Researcher: The target is the RNase H type-2 domain of ribonuclease HII from Clostridium botulinum: YLIAGVDEVGRGPLAGPIVAAAVVLDLNVEEMQRIFNIKDSKKLSEKKREELDIIIREKAISYNIALVDNKTIDERGISWSNNEVLKRAVEGLKVKPDLVLSDGYAVKNLNIRNEFIIKGDSKSISIASSSIIAKVYRDNMMKEYSKGLNMYGFNHNAGYGTEEHVQAIKKYGPSKIHRMSFLTNIL

The starting design is a 93-residue minibinder: QAFKARAAFSEKEMDAAFDRILKQAEKENGGKPFSEALQARFREKFKQAWRGEGAQGNVSEEQLKVLEKHLSKKPTTPHQKLLLEFVRFLLAQ

Backbone model:
């Protein structure tokens, strides 16, 4: 009986994609307990999160990462994009789970049994592991964007609407990766 | 963007063009005038965009079309109403 966790990151930023990861873990408790304490997952330093990302991806039975870009978010809206990215993350798993656990809400139109867990990233190691993978992946993407777009602070703010980022948008204009539909009160 | 047209406008011509945008935006705002502060901010934004300066000068035609679609859907703030007419003006160039 195989359980997958799925979680997204990047619903709120003004720039960049929304990203989701799905993870099927081997439930060998000793190995997973050594990797991290689920109670502490939200308090992880960037360095620790990156270390856990590597361990999770090495130990997982299967994992998959999906994204929906800023142009699709503008075209289809954030709610559709959020569900779509979760669905793509799950559907791209090479090893198919019997049950998918999602954080806070069900994933619509999923062909696999899905149950949601309120605050699931603090209650499910599968969801917490998916959250870690998705966040590391998206943060690295935003750091790569920062190399060519250093005026927006993406290496630190990951595209979130900090005061610095909003002021940079007002001064330099939006980039190609900005979500134009999110900027109607800023521009 | 209107880079070639930018070179053809004096300060007086830019002010006249913005006054037309403002009048259209007021019409779409039920005839209500916008605050002097908001008008002043957008007048300066318009002139900066026309000169190729500031945020509005760096917005692509594709990005302007996305803005126009989203701004036109629902009741908007005074900022959004004025931005909508400004975007429509830029798209018409």
């Amino acid at each position: 009986y195989l359980i997958a966790g799925v979680d997204e990151v990047g619903r709120g930023p003004l720039a960049g994609p929304i990203v989701a990861a799905a993870v099927v873990l081997d439930l060998n408790v000793e190995e997973m307990q050594r990797i991290f304490n689920i109670k502490d997952s939200k308090k992880l330093s960037e360095k620790k999160r990156e270390e856990l990302d590597i361990i999770i991806r090495e130990k997982a039975i299967s994992y998959n990462i999906a994204l929906v870009d800023n142009k699709t978010i503008d075209e289809r809206g954030i709610s559709w994009s959020n569900n779509e990215v979760l669905k793509r993350a799950v559907e791209g798993l090479k090893v198919k789970p019997d049950l998918v656990l999602s954080d806070g809400y069900a994933v619509k139109n999923l062909n696999i049994r899905n149950e949601f867990i309120i605050k699931g990233d603090s209650k499910s190691i599968s969801i917490a592991s998916s959250s870690i993978i998705a966040k590391v992946y998206r943060d690295n993407m935003m750091k790569e964007y920062s190399k060519g777009l250093n005026m927006y602070g993406f290496n630190h703010n990951a595209g979130y609407g900090t005061e610095e980022h909003v002021q940079a948008i007002k001064k330099y204009g939006p980039s190609k990766i900005h979500r134009m539909s999110f900027l109607t009160n800023i521009l | 963007q209107a880079f070639k047209a930018r070179a053809a406008f004096s300060e007086k011509e830019m002010d006249a063009a913005f006054d037309r945008i403002l009048k259209q935006a007021e019409k779409e705002n039920g005839g209500k005038p916008f605050s002097e502060a908001l008008q002043a901010r957008f007048r300066e934004k318009f002139k900066q965009a026309w000169r190729g300066e500031g945020a509005q000068g760096n917005v692509s035609e594709e990005q302007l079309k996305v803005l126009e679609k989203h701004l036109s859907k629902k009741p908007t703030t005074p900022h959004q109403k004025l931005l909508l007419e400004f975007v429509r003006f830029l798209l018409a160039q």

Where do they meet?

Modeller: Mainly along target residues Ile169 to Leu187, a run of helices and loops, with target Asp74 nearby. The binder uses helices 3 and 4 and the loop preceding helix 3. All structures and outcomes here are computed, not measured. Each step mutates the parent sequence, meaning the best binder so far.

Researcher: What happens with A55H and Q80W?

Modeller: Loop residue Ala55 rests against target Lys170, while Gln80 in helix 4 hydrogen-bonds to target Thr184 and Asn185. The predicted effect is negative. No reliable pose emerges; either larger side chain may crowd the site.

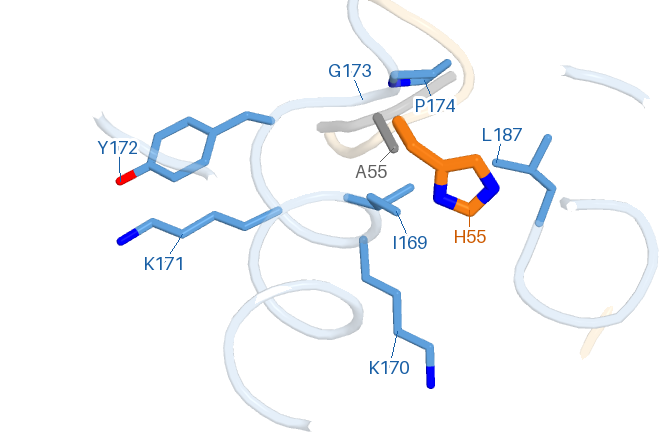
A55H near target Lys170 and Tyr172, with the old side chain gray, the new one orange and target residues blue. These views use one predicted model apiece and draw its polar contacts as dashes; the text follows the consensus of the predictions, so the two can differ.

Researcher: And T77N with Q80T?

Modeller: Loop residue Thr77 grazes target Asn185, one of Gln80's partners. This pair scores far below the parent sequence. Its placement is uncertain. Threonine may be too short for Gln80's hydrogen bonds, though T77N could also contribute.

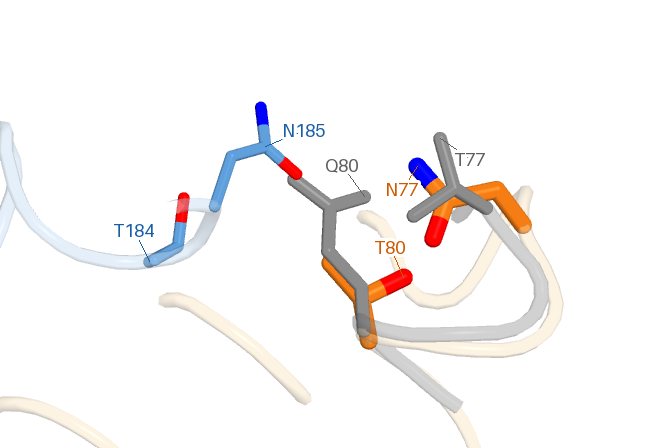
Q80T and T77N beside target Thr184 and Asn185.

Researcher: What about V66A and L83I?

Modeller: Val66 in helix 3 contacts target Asp74 and Met180; Leu83 in helix 4 lies against target Thr184 and Leu187. The variant is predicted to bind much more weakly, with no dependable pose. Alanine removes nonpolar surface and isoleucine branches closer to the backbone, so either could spoil the fit.

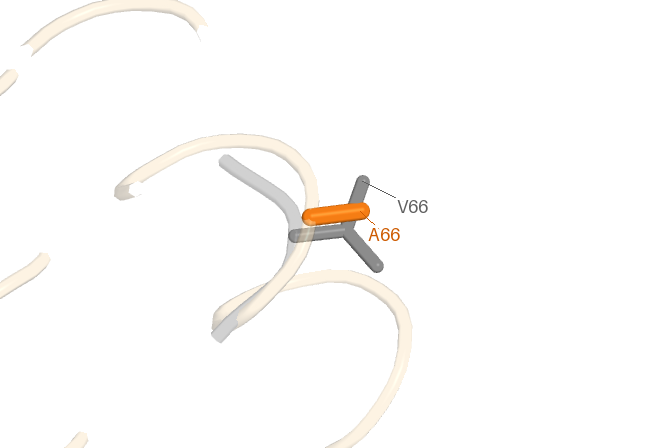
V66A, with the old binder overlaid on the new pose and no target residue close enough to draw.

Researcher: What does Q63E do alone?

Modeller: Gln63 in helix 3 hydrogen-bonds to the backbone of target Ser175 and touches target Met180. The predicted effect is strongly negative, and the binding geometry is unresolved. Glutamate has a similar shape but is charged and cannot donate a hydrogen bond, which suggests the neutral amide matters.

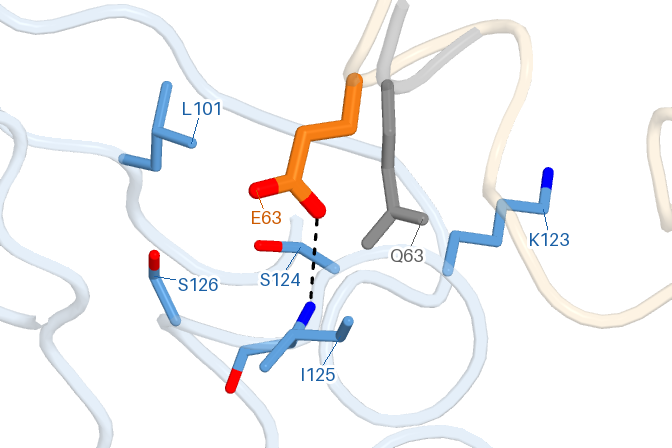
Q63E, with the old binder overlaid on the new pose, near target Leu101, Lys123 and Ser124.

Researcher: How about H79N with L83F?

Modeller: His79 in helix 4 touches target Asn185 and hydrogen-bonds to the backbone of target Leu187, which Leu83 also contacts. This step scores far below the parent sequence and yields no trustworthy pose. Asparagine may lack reach, or phenylalanine may be too bulky.

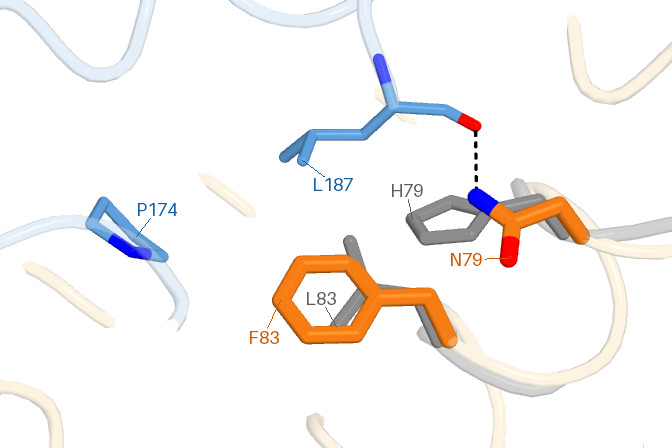
H79N and L83F, with the old binder overlaid on the new pose, near target Pro174 and Leu187.

Researcher: And H79T by itself?

Modeller: It replaces the ring that meets target Asn185 and Leu187. The design is predicted to bind much more weakly and cannot be placed reliably. Threonine probably cannot span the distance to the target backbone.

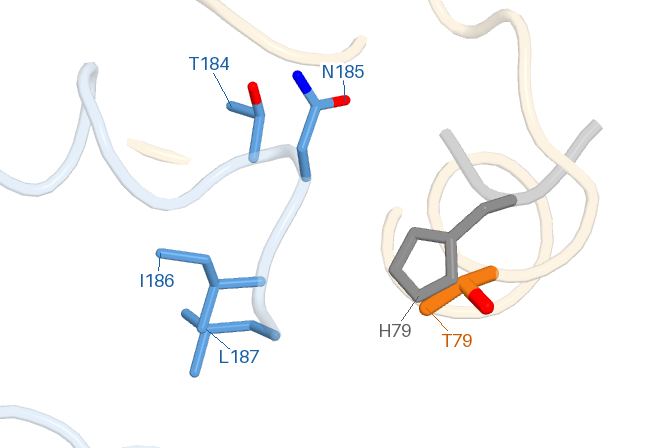
H79T beside target Asn185, Ile186 and Leu187.

Researcher: What follows from Q63S and L83S?

Modeller: Gln63 engages target Ser175 and Met180, and Leu83 covers target Thr184 and Leu187. The predicted effect is strongly negative, with no clear binding arrangement. Small polar serines may sacrifice both hydrogen-bond reach and nonpolar packing, but their shares cannot be separated.

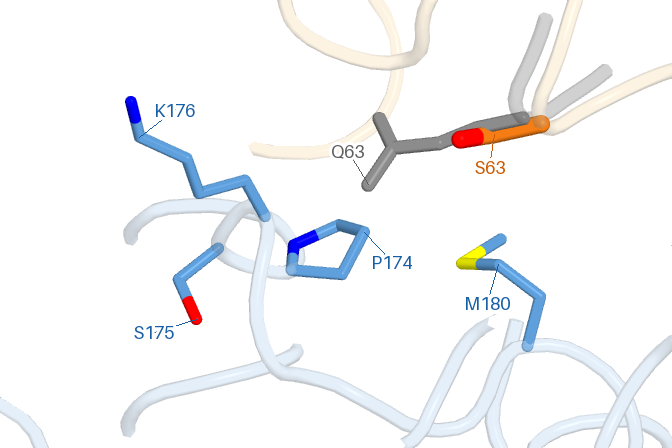
Q63S near target Pro174, Ser175 and Met180.

Researcher: What about V59L?

Modeller: Loop residue Val59 sits against target Pro174. The variant scores about level with the parent sequence, which is retained. Leucine keeps that contact, and Ala55 gains a backbone hydrogen bond with target Lys170. However, binder Asn58, Gln63 and His70 lose their bonds to the target backbone, so gains and losses may cancel.

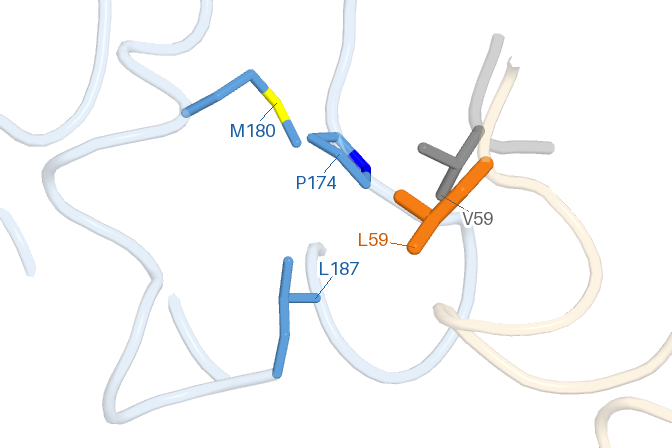
V59L with target Pro174, Met180 and Leu187.

Researcher: And H70N?

Modeller: His70 in helix 3 hydrogen-bonds to the backbone of target Asp74 and touches target Ser181. The mutant is predicted to bind more weakly, and its pose is uncertain. Asparagine may be too short and polar to fill this space well.

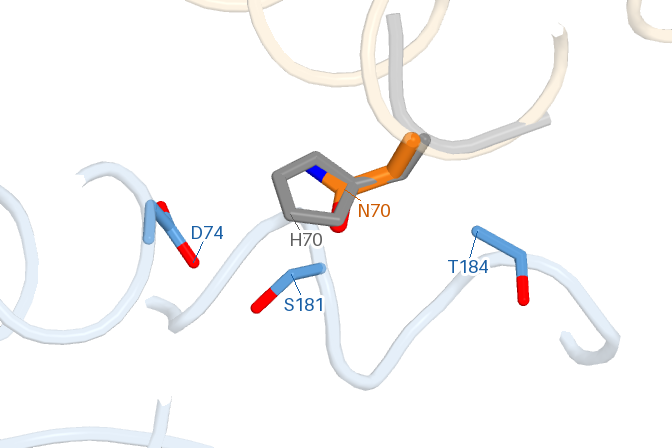
H70N near target Asp74, Ser181 and Thr184.

Researcher: What happens with A5P and H70I?

Modeller: Ala5, in a loop, makes no lasting target contact, while His70 meets target Asp74 and Ser181. The predicted effect is strongly positive, and both mutations enter the parent sequence. Ile70 nestles against target Asp74, Met180 and Ser181; Pro5 stays uninvolved. Ala55 and Gln63 gain hydrogen bonds to the backbone of target Lys170 and Pro174 respectively, although Gln80 loses its bond to target Asn185. Nonpolar packing plausibly suits position 70, but this step cannot apportion the credit.

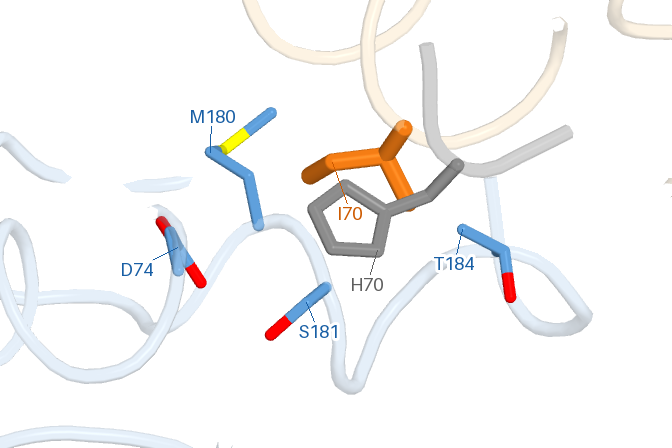
H70I among target Asp74, Met180, Ser181 and Thr184.

Researcher: What does Q56L do?

Modeller: Loop residue Gln56 only brushes target Leu187. The mutant scores below the parent sequence. Leucine makes no firmer contact, Asn58 shifts its hydrogen bond from target Tyr172 to Lys171, and binder Gln63 and Leu67 lose contact with target Met180. The loop change may disturb neighbouring packing.

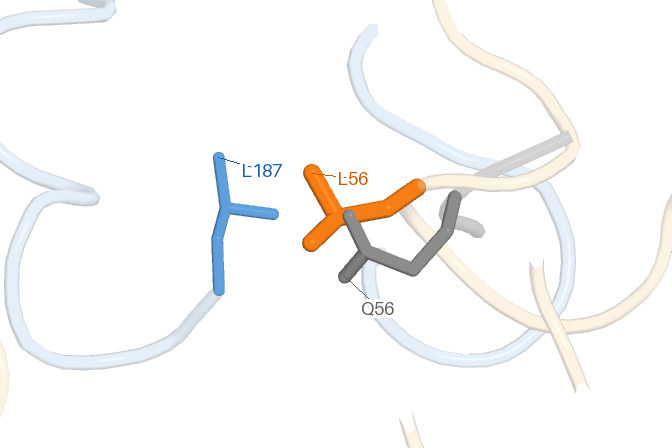
Q56L beside target Leu187.

Researcher: How about Q48A with K69R?

Modeller: Neither Gln48 in helix 2 nor Lys69 in helix 3 consistently touches the target. The pair scores slightly above the parent sequence and is carried forward. Arg69 skims target Asp74 and Glu75, Ala48 makes no regular contact, and Asn58 loses its bond to target Tyr172. Arginine's reach toward the acidic patch might help, though neither mutation is tested alone.

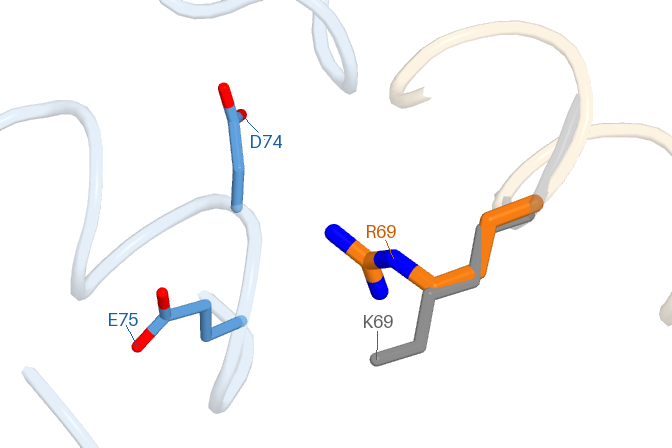
K69R near target Asp74 and Glu75.

Researcher: And V59A with F89A?

Modeller: Val59 contacts target Pro174, whereas Phe89 in helix 4 has no stable target partner. The predicted effect is negative. Ala59 still reaches the proline, but Ala55 and Asn58 let go of target Lys170 and Tyr172. Binder Arg41 gains a bond to the backbone of target Ile186 while approaching the like-charged target Lys170. A looser loop or altered packing within the binder could be responsible.

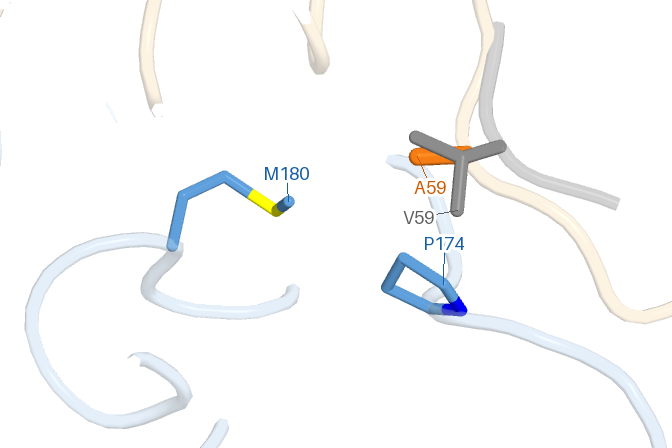
V59A with target Pro174 and Met180.

Researcher: What about N58F and H79T?

Modeller: Loop residue Asn58 leans on target Tyr172, and His79 holds target Asn185 and Leu187. This design is predicted to bind much more weakly. Phe58 makes only glancing contacts, and Ala55 leaves target Lys170. Thr79 still touches target Asn185 but lacks the bond to target Leu187. That loss fits the result for H79T alone, though N58F may add to it.

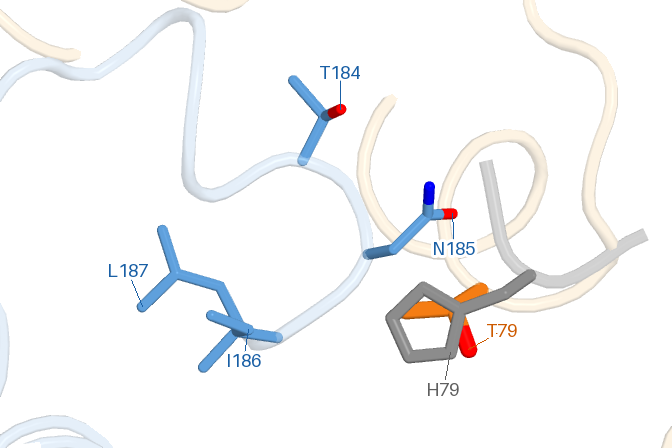
H79T near target Thr184, Asn185 and Leu187.

Researcher: What comes of H79E with Q80E?

Modeller: Together, His79 and Gln80 touch target Asn185 and hydrogen-bond to target Leu187 and Thr184. The variant scores far below the parent sequence, without a credible pose. Adjacent negative charges may be costly to bury, and neither glutamate side chain can donate a hydrogen bond.

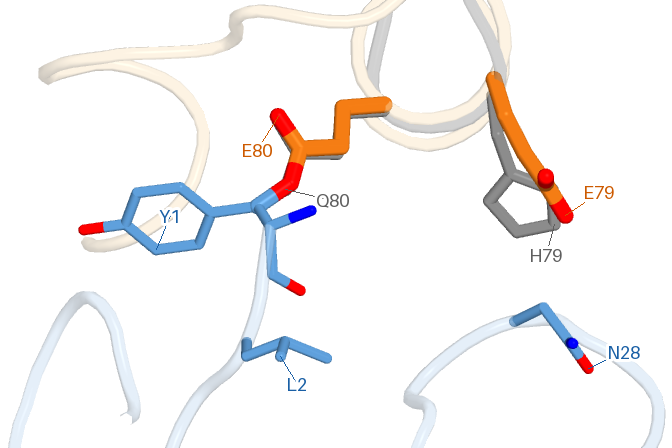
Q80E and H79E, with the old binder overlaid on the new pose, near target Tyr1, Leu2 and Asn28.

Researcher: And I70H?

Modeller: Ile70 currently rests on target Met180 and Ser181. The predicted effect is negative. Histidine regains its bond to the backbone of target Asp74 but misses target Met180, and binder Ala55 and Thr77 lose hydrogen bonds. Since Pro5 remains, this isolates a benefit from isoleucine, probably through a better nonpolar fit.

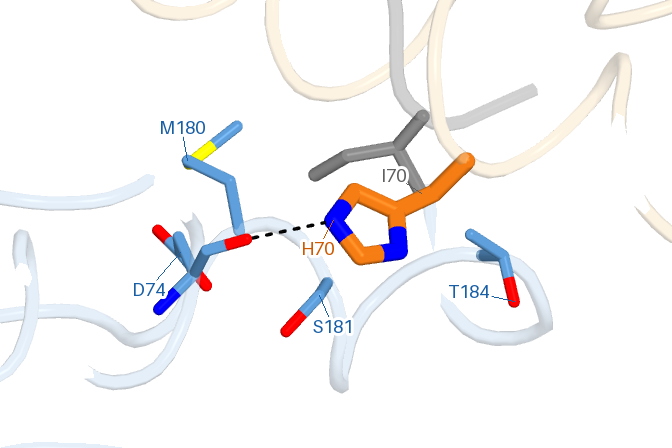
I70H among target Asp74, Met180 and Ser181.

Researcher: What happens with F42I and L67Q?

Modeller: Phe42 in helix 2 lightly touches target Leu187, and Leu67 in helix 3 presses against target Met180 and Leu187. The pair is predicted to bind much more weakly, leaving no well-defined pose. Polar glutamine likely suits these greasy partners poorly, though F42I could also disturb the binder's core.

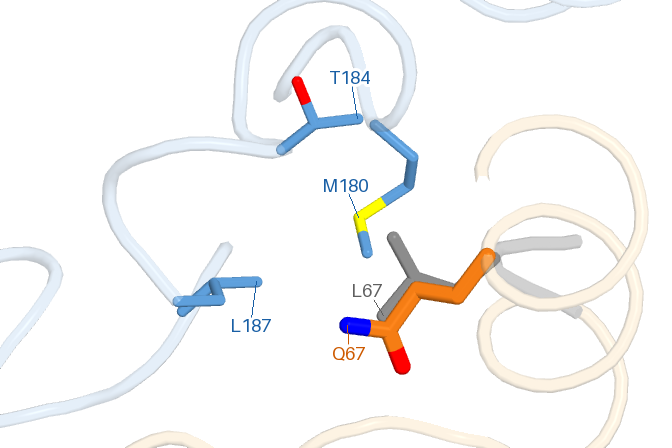
L67Q with target Met180, Thr184 and Leu187.

Researcher: What does F86M do?

Modeller: Phe86 in helix 4 has no sustained target contact. The mutant scores above the parent sequence and replaces it. Met86 makes no lasting contact either. Ala55 now lies against target Lys171 and Tyr172, and Asn58 regains its bond to the latter's backbone. Meanwhile, Ala55 loses its bond to target Lys170, and Ile70 its contact with target Met180. These shifts do not clearly explain the gain.

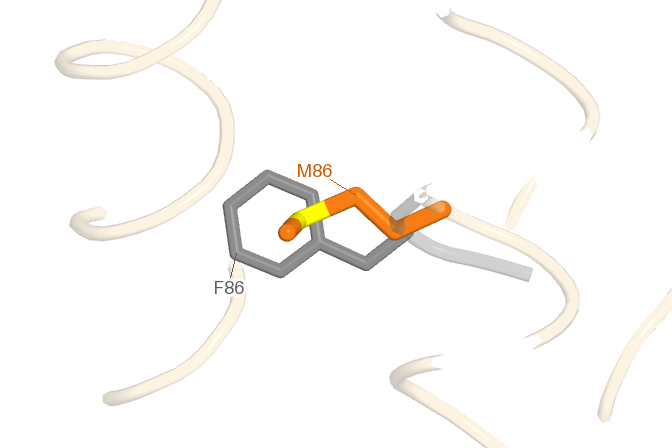
F86M, with no target residue close enough to draw.

Researcher: Which design is best overall?

Modeller: The one carrying A5P, Q48A, K69R, H70I and F86M: QAFKPRAAFSEKEMDAAFDRILKQAEKENGGKPFSEALQARFREKFKAAWRGEGAQGNVSEEQLKVLERILSKKPTTPHQKLLLEMVRFLLAQ

It scores far above the starting design, with moderate confidence in its predicted interface.

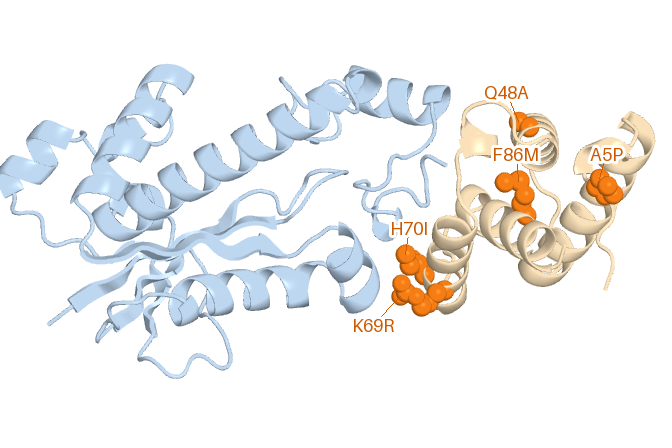
The final complex, with the target pale blue, the binder pale orange and side chains that differ from the start as orange spheres.

Researcher: What does this target want from a binder?

Modeller: The predictions favor a nonpolar centre, with binder Val66, Leu67, Ile70, Leu71 and Leu83 covering target Met180, Ser181, Thr184 and Leu187. At position 70, isoleucine is preferred even at the cost of histidine's hydrogen bond. Evidence for positions 66, 67 and 83 comes only from paired mutations, and Leu71 is untested.

Around that centre, they favor polar side chains with enough reach to hydrogen-bond: Gln63 and His79 to the backbone of target Ser175 and Leu187, and Gln80 to target Thr184. At the rim, Ala55 and Asn58 meet target Tyr172, and valine or leucine at position 59 covers target Pro174. In the final model, binder Glu62 also forms a salt bridge with target Lys71, and Arg69 bonds to the backbone of target Asp74.

The predictions argue against glutamate at 63, asparagine at 70, threonine at 79 and leucine at 56. With less certainty about the individual mutations, they also disfavor replacing Gln80 or making the nonpolar centre smaller or more polar.